# Designing an antibody against an acidic helix and a loose tail

How does an antibody grip a surface that is part charge and part bare backbone? This site on dipicolinate synthase from Gammaproteobacteria (the sequence may be a single domain) combines a glutamate-rich helix with a proline-rich N-terminal tail. Carboxylates and backbone groups are comfortable in water, so a binder must repay them for any water it displaces.

The target: MANPPTEELTILRWPEVSKRTGYKSKSHVEQLEKKGLFPPSVKIGSRAKGWVSVEITEWIQERIAESRGKMGDAA

The starting antibody Fv: VH: EVQLLESGGGLVQPGGSLRLSCAASGFTYIVLRMMWVRQAPGKGLEWVSGIYAAVNYAVYADSVKGRFTISRDNSKNTLYLQMNSLRAEDTAVYYCAYKVYSLSSSSFDTIWGQGTMVTVSS VL: DIQMTQSPSTLSASVGDRVTITCRASQSVGISLAWYQQKPGKAPKLLIYKASTLQSGVPSRFSGSGSGTEFTLTISSLQPDDFATYYCQQDRLPSTFGQGTKVEIK

The predicted pose of the binder on its target:
Amino acid sequence: MANPPTEELTILRWPEVSKRTGYKSKSHVEQLEKKGLFPPSVKIGSRAKGWVSVEITEWIQERIAESRGKMGDAA
Amino acid sequence: EVQLLESGGGLVQPGGSLRLSCAASGFTYIVLRMMWVRQAPGKGLEWVSGIYAAVNYAVYADSVKGRFTISRDNSKNTLYLQMNSLRAEDTAVYYCAYKVYSLSSSSFDTIWGQGTMVTVSS
Amino acid sequence: DIQMTQSPSTLSASVGDRVTITCRASQSVGISLAWYQQKPGKAPKLLIYKASTLQSGVPSRFSGSGSGTEFTLTISSLQPDDFATYYCQQDRLPSTFGQGTKVEIK
Repeated sequence: MANPPTEELTILRWPEVSKRTGYKSKSHVEQLEKKGLFPPSVKIGSRAKGWVSVEITEWIQERIAESRGKMGDAA
Repeated sequence: EVQLLESGGGLVQPGGSLRLSCAASGFTYIVLRMMWVRQAPGKGLEWVSGIYAAVNYAVYADSVKGRFTISRDNSKNTLYLQMNSLRAEDTAVYYCAYKVYSLSSSSFDTIWGQGTMVTVSS
Repeated sequence: DIQMTQSPSTLSASVGDRVTITCRASQSVGISLAWYQQKPGKAPKLLIYKASTLQSGVPSRFSGSGSGTEFTLTISSLQPDDFATYYCQQDRLPSTFGQGTKVEIK
């Protein structure tokens, strides 16, 4: 099994988070964040925020793993 | 089932180096993270380092940053901890731990090895 | 870095007692909180993840609650097998453990 590729640590802005996760509502994701169900945002200026790329990747991998487990042992 | 087996512990002088290995076997899991946790004699658990399974990116506790390096070789199903510039305070049992999703139980889990002892003493 | 503080440090109890252990985070961790049981000479065992989700195979007398900065592990009726040390862990990287709570026989 090959080693995974290196992912650079980057700050993703909402459009990229929306694209990667498939969520279309920023406010819905912000509510998930407050409940601890989504990676917390980080400030990148006085009024700007983003999300840590590797945390978004792990969150996605968790969703994929859960989905395959619920579809049975064949996953 | 998954089994984790640590090796590479031992007695070493301050300033010395050791490399710990953690061999994984039994693959009915999706691995999400791999990490090292240590426990000094009679003390609590201390998280040392972790690496994401899906990307090559590692994080360290402040107490070991710059001295320890976590790495993996997926072709050998092995996790490593390179420990340099060892101090007496690094004396502990070192556990490897994998955060996984179990396909058989359809749940997240943390799988632990049995630990390997590192003693740093003059 | 997020500090985790457990209370009490040691707790004496009898079989059948309801046991409550509290864990507090220095800043919000949402529900990214796990509880572990550890017996002498053994590796830790996961009891609860995501603050309240019971791991498969863990007895239902164990339960977890809380979010944000305050979390509780409850054992509804203590059994002989439950005398152990319990740790909370906040699950973001860099991760941190609480200092532990030893549950001893009274």

Every structure and every change in binding described here is computed, not measured. Residues are numbered sequentially along each chain, without an antibody numbering scheme.

## Round 1: heavy-chain p.Ile30Pro + p.Leu32Asp + p.Asn56Asp

In CDR-H1, Ile30 rests on target Ala65, and Leu32 on target Gln61 and Glu62. Asn56, in CDR-H2, hydrogen-bonds to target Pro5 and Thr6. If these changes are applied, predicted binding drops sharply. No reliable pose emerges. One plausible cause is repulsion between Asp32 and the acidic helix.

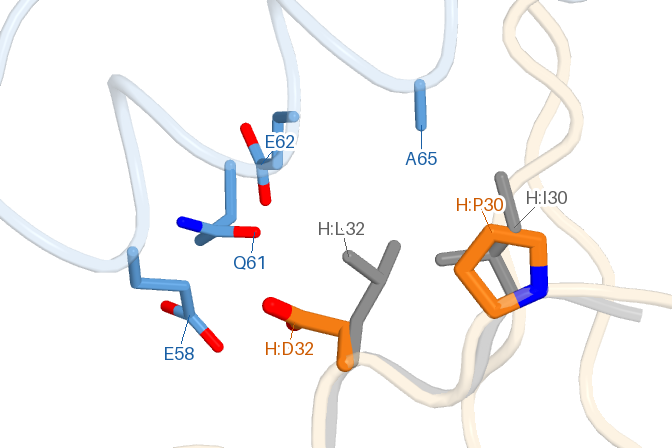
Heavy-chain p.Ile30Pro + p.Leu32Asp overlaid on the earlier pose near target Glu58, Gln61, Glu62 and Ala65, with old side chains gray, new ones orange and the target blue. The close-ups each come from a single predicted structure, whose polar contacts are dashed; the text follows the consensus of the predictions, so the two can differ.

## Round 2: heavy-chain p.Ala54Ser + p.Tyr101Glu + p.Ser106Asp

Ala54 of CDR-H2 touches target Gln61. In CDR-H3, Tyr101 covers target Ala65, Glu66 and Gly69, while Ser106 bonds to that glycine's backbone. It seems this set is very unfavorable to predicted binding. The complex cannot be modelled with confidence, perhaps because an aromatic ring gives way to more negative charge.

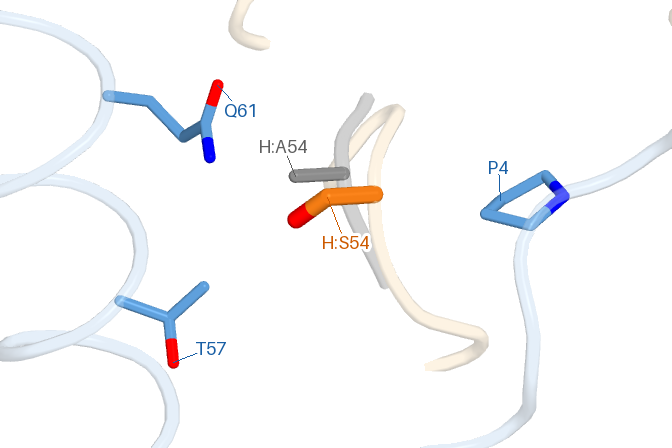
Heavy-chain p.Ala54Ser overlaid on the earlier pose near target Pro4, Thr57 and Gln61.

## Round 3: heavy-chain p.Arg33Lys + light-chain p.Ile31His

Arg33 of CDR-H1 packs against target Glu58 and forms a salt bridge with it; Ile31 of CDR-L1 touches target Gly36. Grafting these changes onto the best design so far leaves its modelled grip about the same. Lys33 keeps the bridge without the packing, and His31 reaches target Lys35 and bonds to the Gly36 backbone. Some tail contacts fade, so gains and losses may cancel. Neither change is kept.

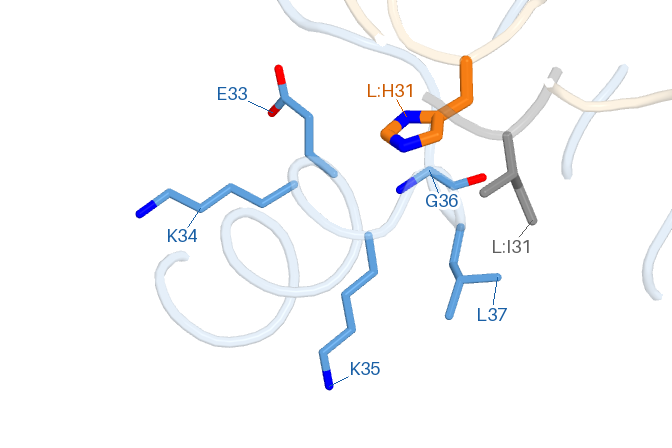
Light-chain p.Ile31His beside target Lys35 and Gly36.

## Round 4: heavy-chain p.Tyr57Lys + p.Leu103Gly

Tyr57 of CDR-H2 lies on target Leu9 and Val54, while Leu103 of CDR-H3 only grazes target Asp73. Note on this pair: computed binding goes down. Lys57 holds Val54 but loses Leu9, Gly103 stays peripheral, and the bonds to the tail rearrange. A charged, flexible chain is probably a poorer cover for this hydrophobic patch than a ring.

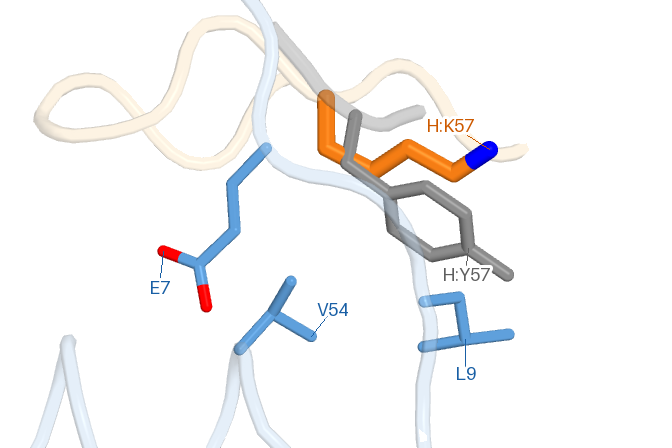
Heavy-chain p.Tyr57Lys near target Glu7, Leu9 and Val54.

## Round 5: heavy-chain p.Asn56Asp + p.Ser106Asp + light-chain p.Lys50Arg

Asn56 bonds to the target's tail and Ser106 to target Gly69. Lys50 of CDR-L2 pairs with target Glu66, close to the like charge of target Arg63. If all three are changed, predicted binding falls. Arg50 adds a bridge to target Glu62, but both aspartates lose their predecessors' hydrogen bonds. Their side chains cannot donate one, which may outweigh the added bridge.

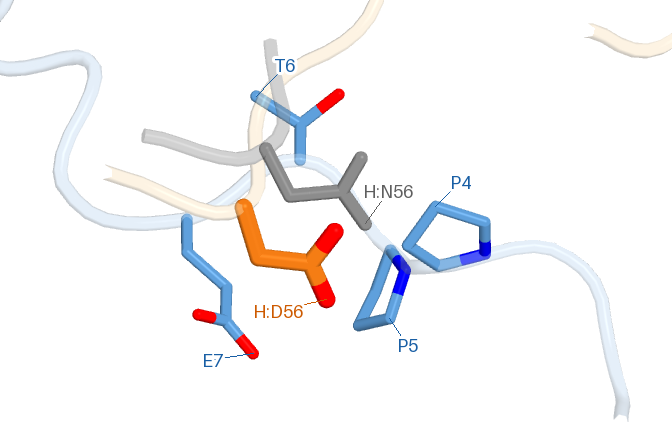
Heavy-chain p.Asn56Asp beside target Pro4, Pro5, Thr6 and Glu7.

## Round 6: heavy-chain p.Val31Ile + p.Val55Ala

Val31 of CDR-H1 has no lasting contact; Val55 of CDR-H2 sits against target Glu7, Val54 and Thr57. This pair appears favorable to predicted binding, and it becomes the best design so far. Ala55 keeps that packing and adds a backbone-to-backbone hydrogen bond with Glu7. Heavy-chain Asn56 trades its bond to target Pro5 for one to Pro4 and packs on both. The smaller side chain may let the tail settle closer, although Ile31, still out of contact, could help indirectly.

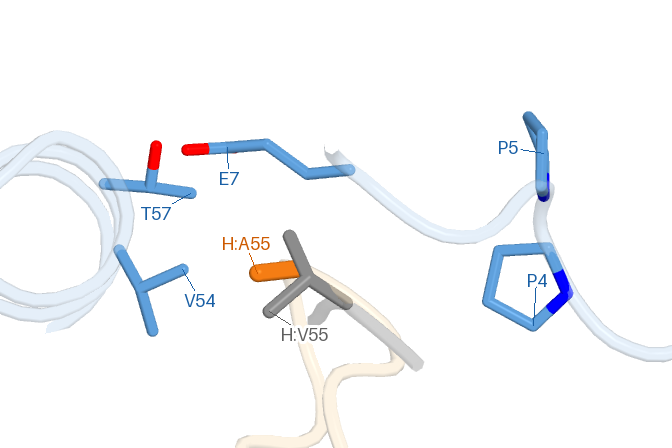
Heavy-chain p.Val55Ala among target Pro4, Pro5, Glu7, Val54 and Thr57.

## Round 7: heavy-chain p.Ile30Gly + p.Tyr52Pro + p.Ser106Asn

Ile30 touches target Ala65, Tyr52 of CDR-H2 leans on target Val54 and Glu58, and Ser106 lies by the helix's end. Grafting in this trio greatly loosens the modelled grip. No dependable pose remains. Glycine and proline remove packing surface and may also reshape the loops.

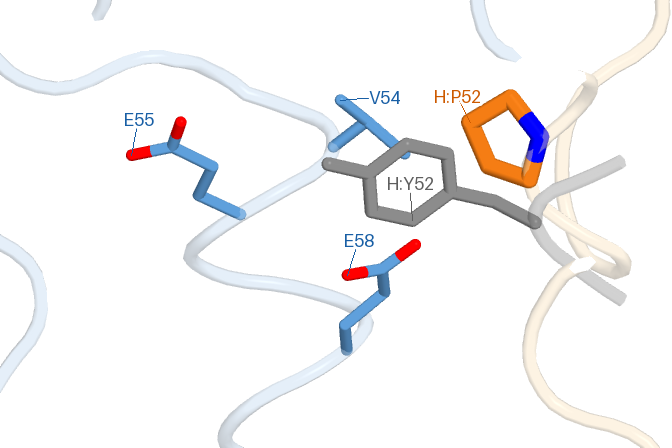
Heavy-chain p.Tyr52Pro near target Val54, Glu55 and Glu58.

## Round 8: heavy-chain p.Leu32Phe + p.Tyr52Gln + p.Ala55Tyr

Leu32 and Tyr52 lie along the target helix, and Ala55 fits between helix and tail. Note on these changes: computed binding plunges. The pose is too uncertain to read. Tyrosine may be too bulky for position 55, but losing the ring at 52 or adding one at 32 could also be responsible.

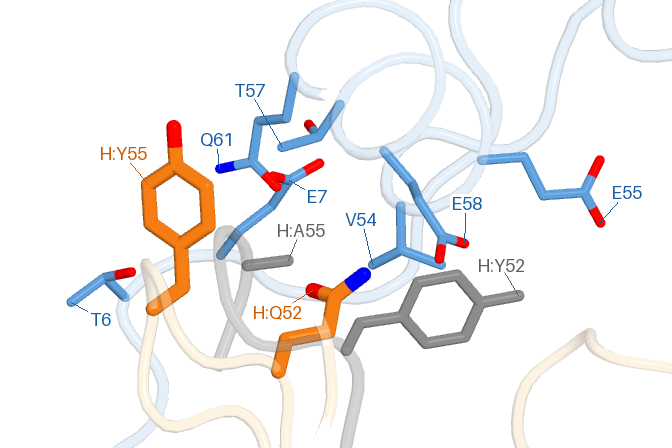
Heavy-chain p.Tyr52Gln + p.Ala55Tyr near target Glu7, Val54, Thr57 and Glu58.

## Round 9: heavy-chain p.Phe108Tyr

Phe108 of CDR-H3 packs against target Glu62 and Glu66. If it becomes tyrosine, predicted binding rises, and the change is carried forward. The ring keeps its contacts and gains a hydrogen bond to Glu66. Because the change comes alone, the lesson is unusually clear: the added hydroxyl probably gives a partly covered carboxylate the partner it needs.

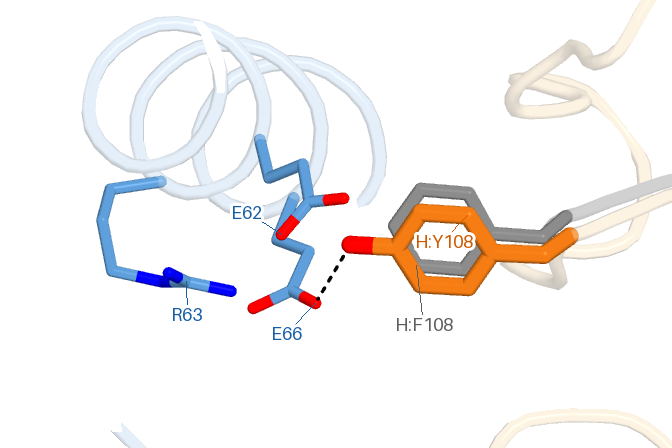
Heavy-chain p.Phe108Tyr beside target Glu62, Arg63 and Glu66.

## Round 10: heavy-chain p.Leu32Met

Leu32 rests on target Gln61 and Glu62. It seems that methionine here is inconsequential for predicted binding. It touches the same residues, suggesting that either medium-sized nonpolar chain will serve. Leucine stays.

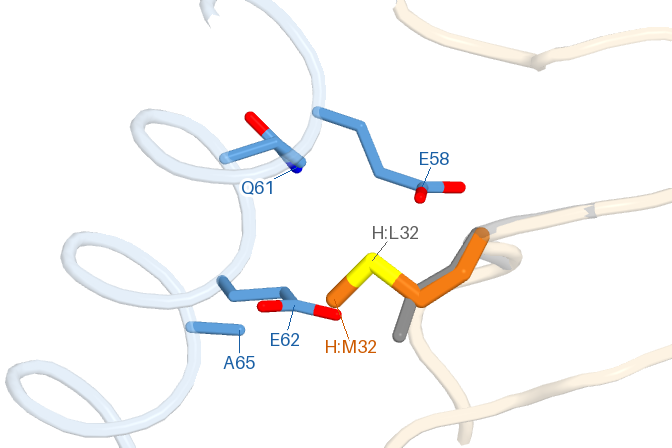
Heavy-chain p.Leu32Met against target Gln61 and Glu62.

## Round 11: heavy-chain p.Ser107Arg

Ser107 of CDR-H3 makes no consistent contact with the target. Grafting arginine into its place leaves the modelled grip essentially unchanged, and serine stays. Arg107 finds no partner either. Positive charge apparently earns little here without an acid in reach.

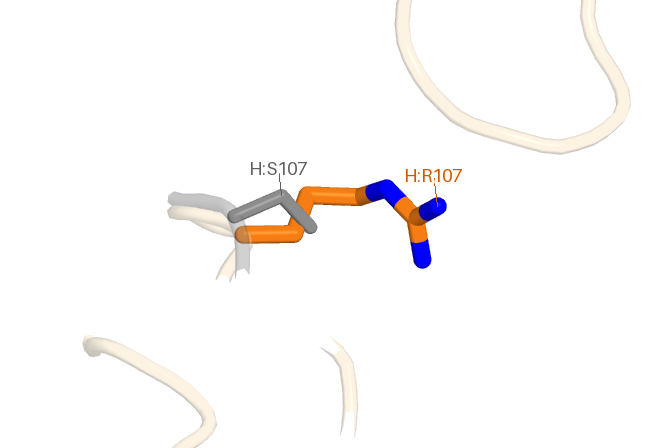
Heavy-chain p.Ser107Arg, with no target residue close enough to draw.

## Round 12: heavy-chain p.Ala55Val + light-chain p.Leu93Met

Ala55 bonds through its backbone to target Glu7, and Leu93 of CDR-L3 touches target Glu55. Note on this pair: predicted binding goes down. Val55 loses the backbone bond, heavy-chain Asn56 returns to its earlier hold on the tail, and Met93 makes no stable contact. This mirrors round 6 and supports alanine at 55, though the light-chain change may share the cost.

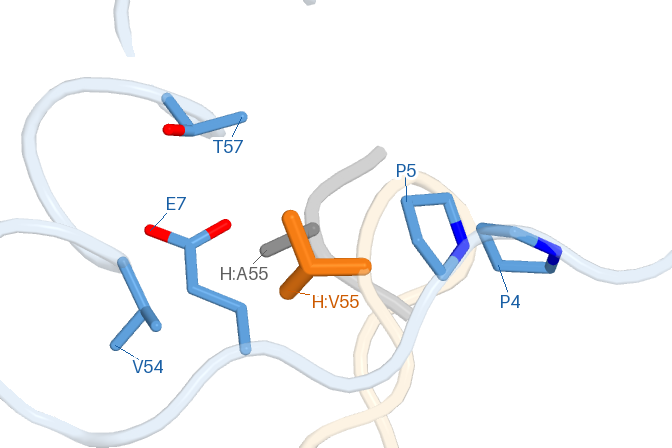
Heavy-chain p.Ala55Val near target Pro4, Pro5, Glu7, Val54 and Thr57.

## Round 13: heavy-chain p.Ala55Asp + p.Asn56Gly + light-chain p.Ile31Asn

Ala55 and Asn56 hold the target's tail from Pro4 to Glu7, and light-chain Ile31 touches target Gly36. If these are replaced, computed binding falls steeply. Asn31 gains a bond to the Gly36 backbone, but Asp55 loses Glu7 and Gly56 merely brushes Thr6. Heavy-chain framework residues Arg72 and Asn74 also lose their bonds to target Asn3. Letting go of the tail is the likely explanation.

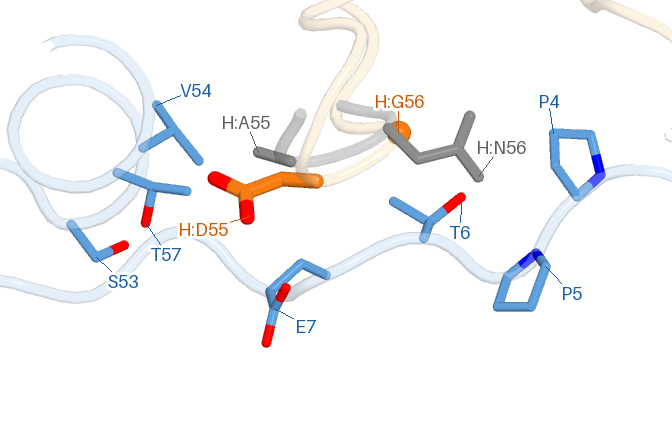
Heavy-chain p.Ala55Asp + p.Asn56Gly near target Pro4, Thr6, Glu7, Val54 and Thr57.

## Round 14: heavy-chain p.Tyr108Trp

Tyr108 covers target Glu62 and Glu66 and hydrogen-bonds to the latter. Tryptophan appears to make little difference to predicted binding, so tyrosine stays. Trp108 preserves the bond and also reaches target Ala65. A ring with a donor seems to be what counts, with extra surface adding little.

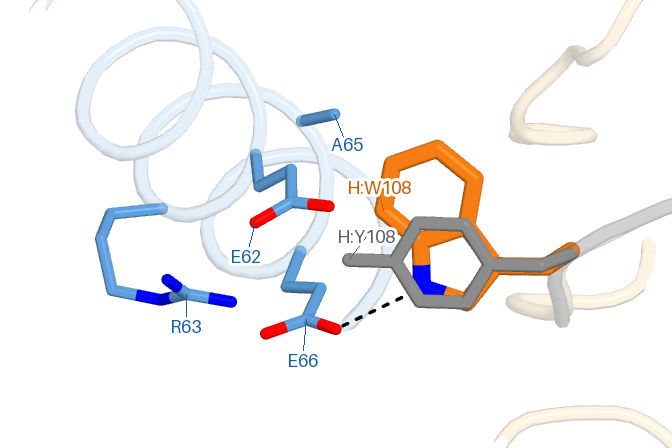
Heavy-chain p.Tyr108Trp beside target Glu62, Ala65 and Glu66.

## Round 15: heavy-chain p.Arg33Pro + p.Asn56Arg + p.Tyr108His

Arg33 pairs with target Glu58, Asn56 holds target Pro4 and Thr6, and Tyr108 bonds to target Glu66. Grafting on these replacements severely weakens the modelled grip, and no trustworthy pose results. Proline cannot form the salt bridge and arginine may crowd the tail, but their effects cannot be separated from that of histidine.

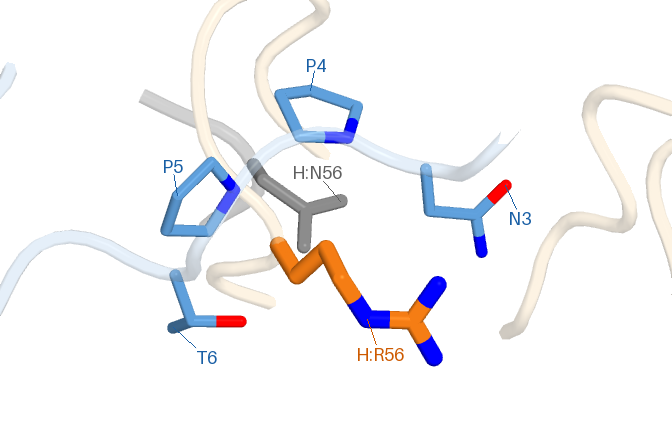
Heavy-chain p.Asn56Arg overlaid on the earlier pose near target Asn3, Pro4, Pro5 and Thr6.

## Round 16: heavy-chain p.Tyr101Arg + p.Ser106Val + light-chain p.Arg92Lys

Tyr101 packs on target Ala65 and Glu66, and Ser106 now bonds to target Asp73. Arg92 of CDR-L3 touches target Pro40 and pairs with target Glu55. Note on this set: predicted binding goes far down. No credible pose is found. As in round 2, Tyr101 and Ser106 are both gone, hinting that the ring or the small hydroxyl matters more than the replacement's charge.

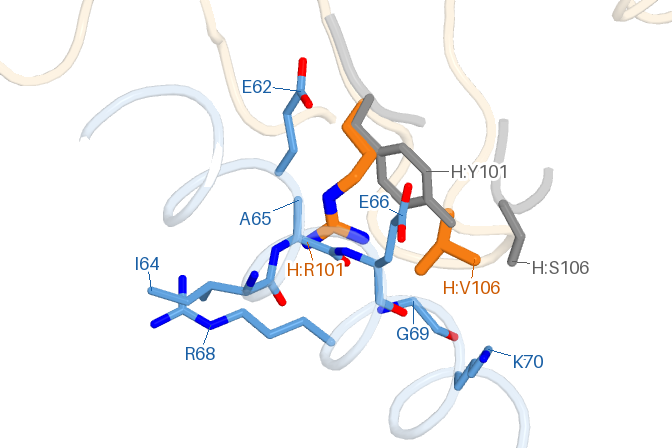
Heavy-chain p.Tyr101Arg + p.Ser106Val overlaid on the earlier pose near target Ala65, Glu66 and Gly69.

## Round 17: heavy-chain p.Ile30Phe + p.Leu32Met + light-chain p.Leu93Phe

Ile30 touches target Gln61 and Ala65, Leu32 target Gln61 and Glu62, and light-chain Leu93 target Glu55. If these changes are applied, predicted binding goes up, and all three are kept. Phe30 lies on target Ala65 and Arg68, Met32 keeps leucine's contacts, and Phe93 has no steady partner. Methionine alone was neutral in round 10, so a ring against arginine's flat side chain is an attractive explanation, though Phe30 is never tested alone.

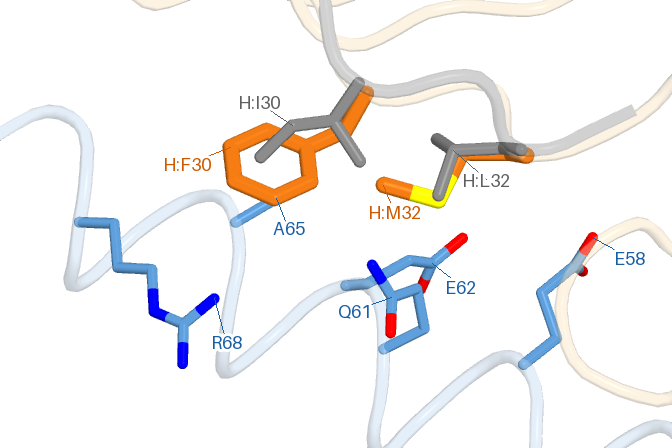
Heavy-chain p.Ile30Phe + p.Leu32Met along target Gln61, Glu62, Ala65 and Arg68.

## Round 18: heavy-chain p.Met32Lys + light-chain p.Arg92Leu

Met32 rests on target Gln61 and Glu62, and Arg92 on target Pro40. It seems this pair is unfavorable to predicted binding. Lys32 forms salt bridges with target Glu58 and Glu62, and Leu92 still touches Pro40. However, the pose shifts: heavy-chain Arg33 and Tyr52 lose their packing on Glu58, and heavy-chain Ala54 leaves Gln61. The new bridges may not repay the disturbed fit.

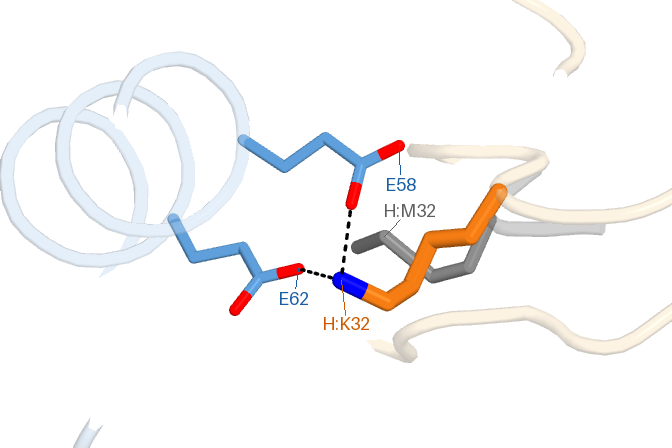
Heavy-chain p.Met32Lys near target Glu58 and Glu62, with the old binder overlaid on the new pose.

## The resulting design

The best design overall comes from round 17. It carries heavy-chain p.Ile30Phe + p.Val31Ile + p.Leu32Met + p.Val55Ala + p.Phe108Tyr and light-chain p.Leu93Phe. Its interface is modelled with confidence, and its predicted binding is far better than the starting design's.

Its sequence: VH: EVQLLESGGGLVQPGGSLRLSCAASGFTYFIMRMMWVRQAPGKGLEWVSGIYAAANYAVYADSVKGRFTISRDNSKNTLYLQMNSLRAEDTAVYYCAYKVYSLSSSSYDTIWGQGTMVTVSS VL: DIQMTQSPSTLSASVGDRVTITCRASQSVGISLAWYQQKPGKAPKLLIYKASTLQSGVPSRFSGSGSGTEFTLTISSLQPDDFATYYCQQDRFPSTFGQGTKVEIK

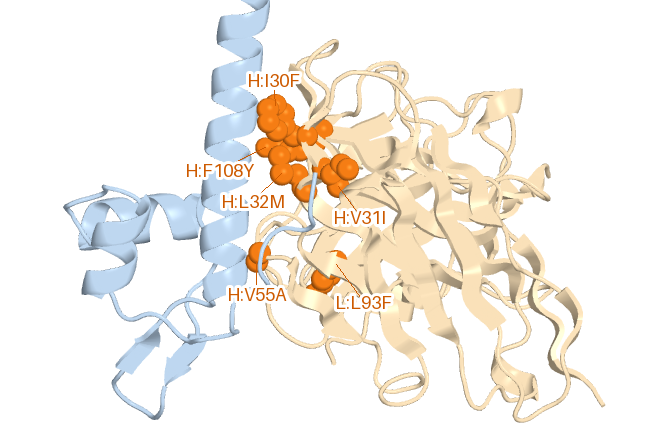
The final complex, with the target pale blue, the binder pale orange and side chains that differ from the start as orange spheres.

## What this target wants

Along the helix, the predictions favor close packing with well-placed polar groups. On the heavy chain, that means a ring with a hydrogen-bond donor at 108 for target Glu66, a positive residue at 33 for target Glu58, and leucine or methionine at 32. Phenylalanine at 30 probably helps, and the tyrosines at 52, 57 and 101 look worth keeping.

At the tail, they favor a small heavy-chain residue at 55 and asparagine at 56, supported by backbone hydrogen bonds from framework Arg72, Asn74 and Ser75. The light chain plays a smaller part, touching target Gly36 and Pro40 through Ile31 and Arg92.

The predictions discourage new acids at the interface, proline or glycine at contact positions, and salt bridges bought at the expense of packing. Those warnings come from combined changes, so they are less certain than the case for a donor-bearing ring at heavy-chain position 108.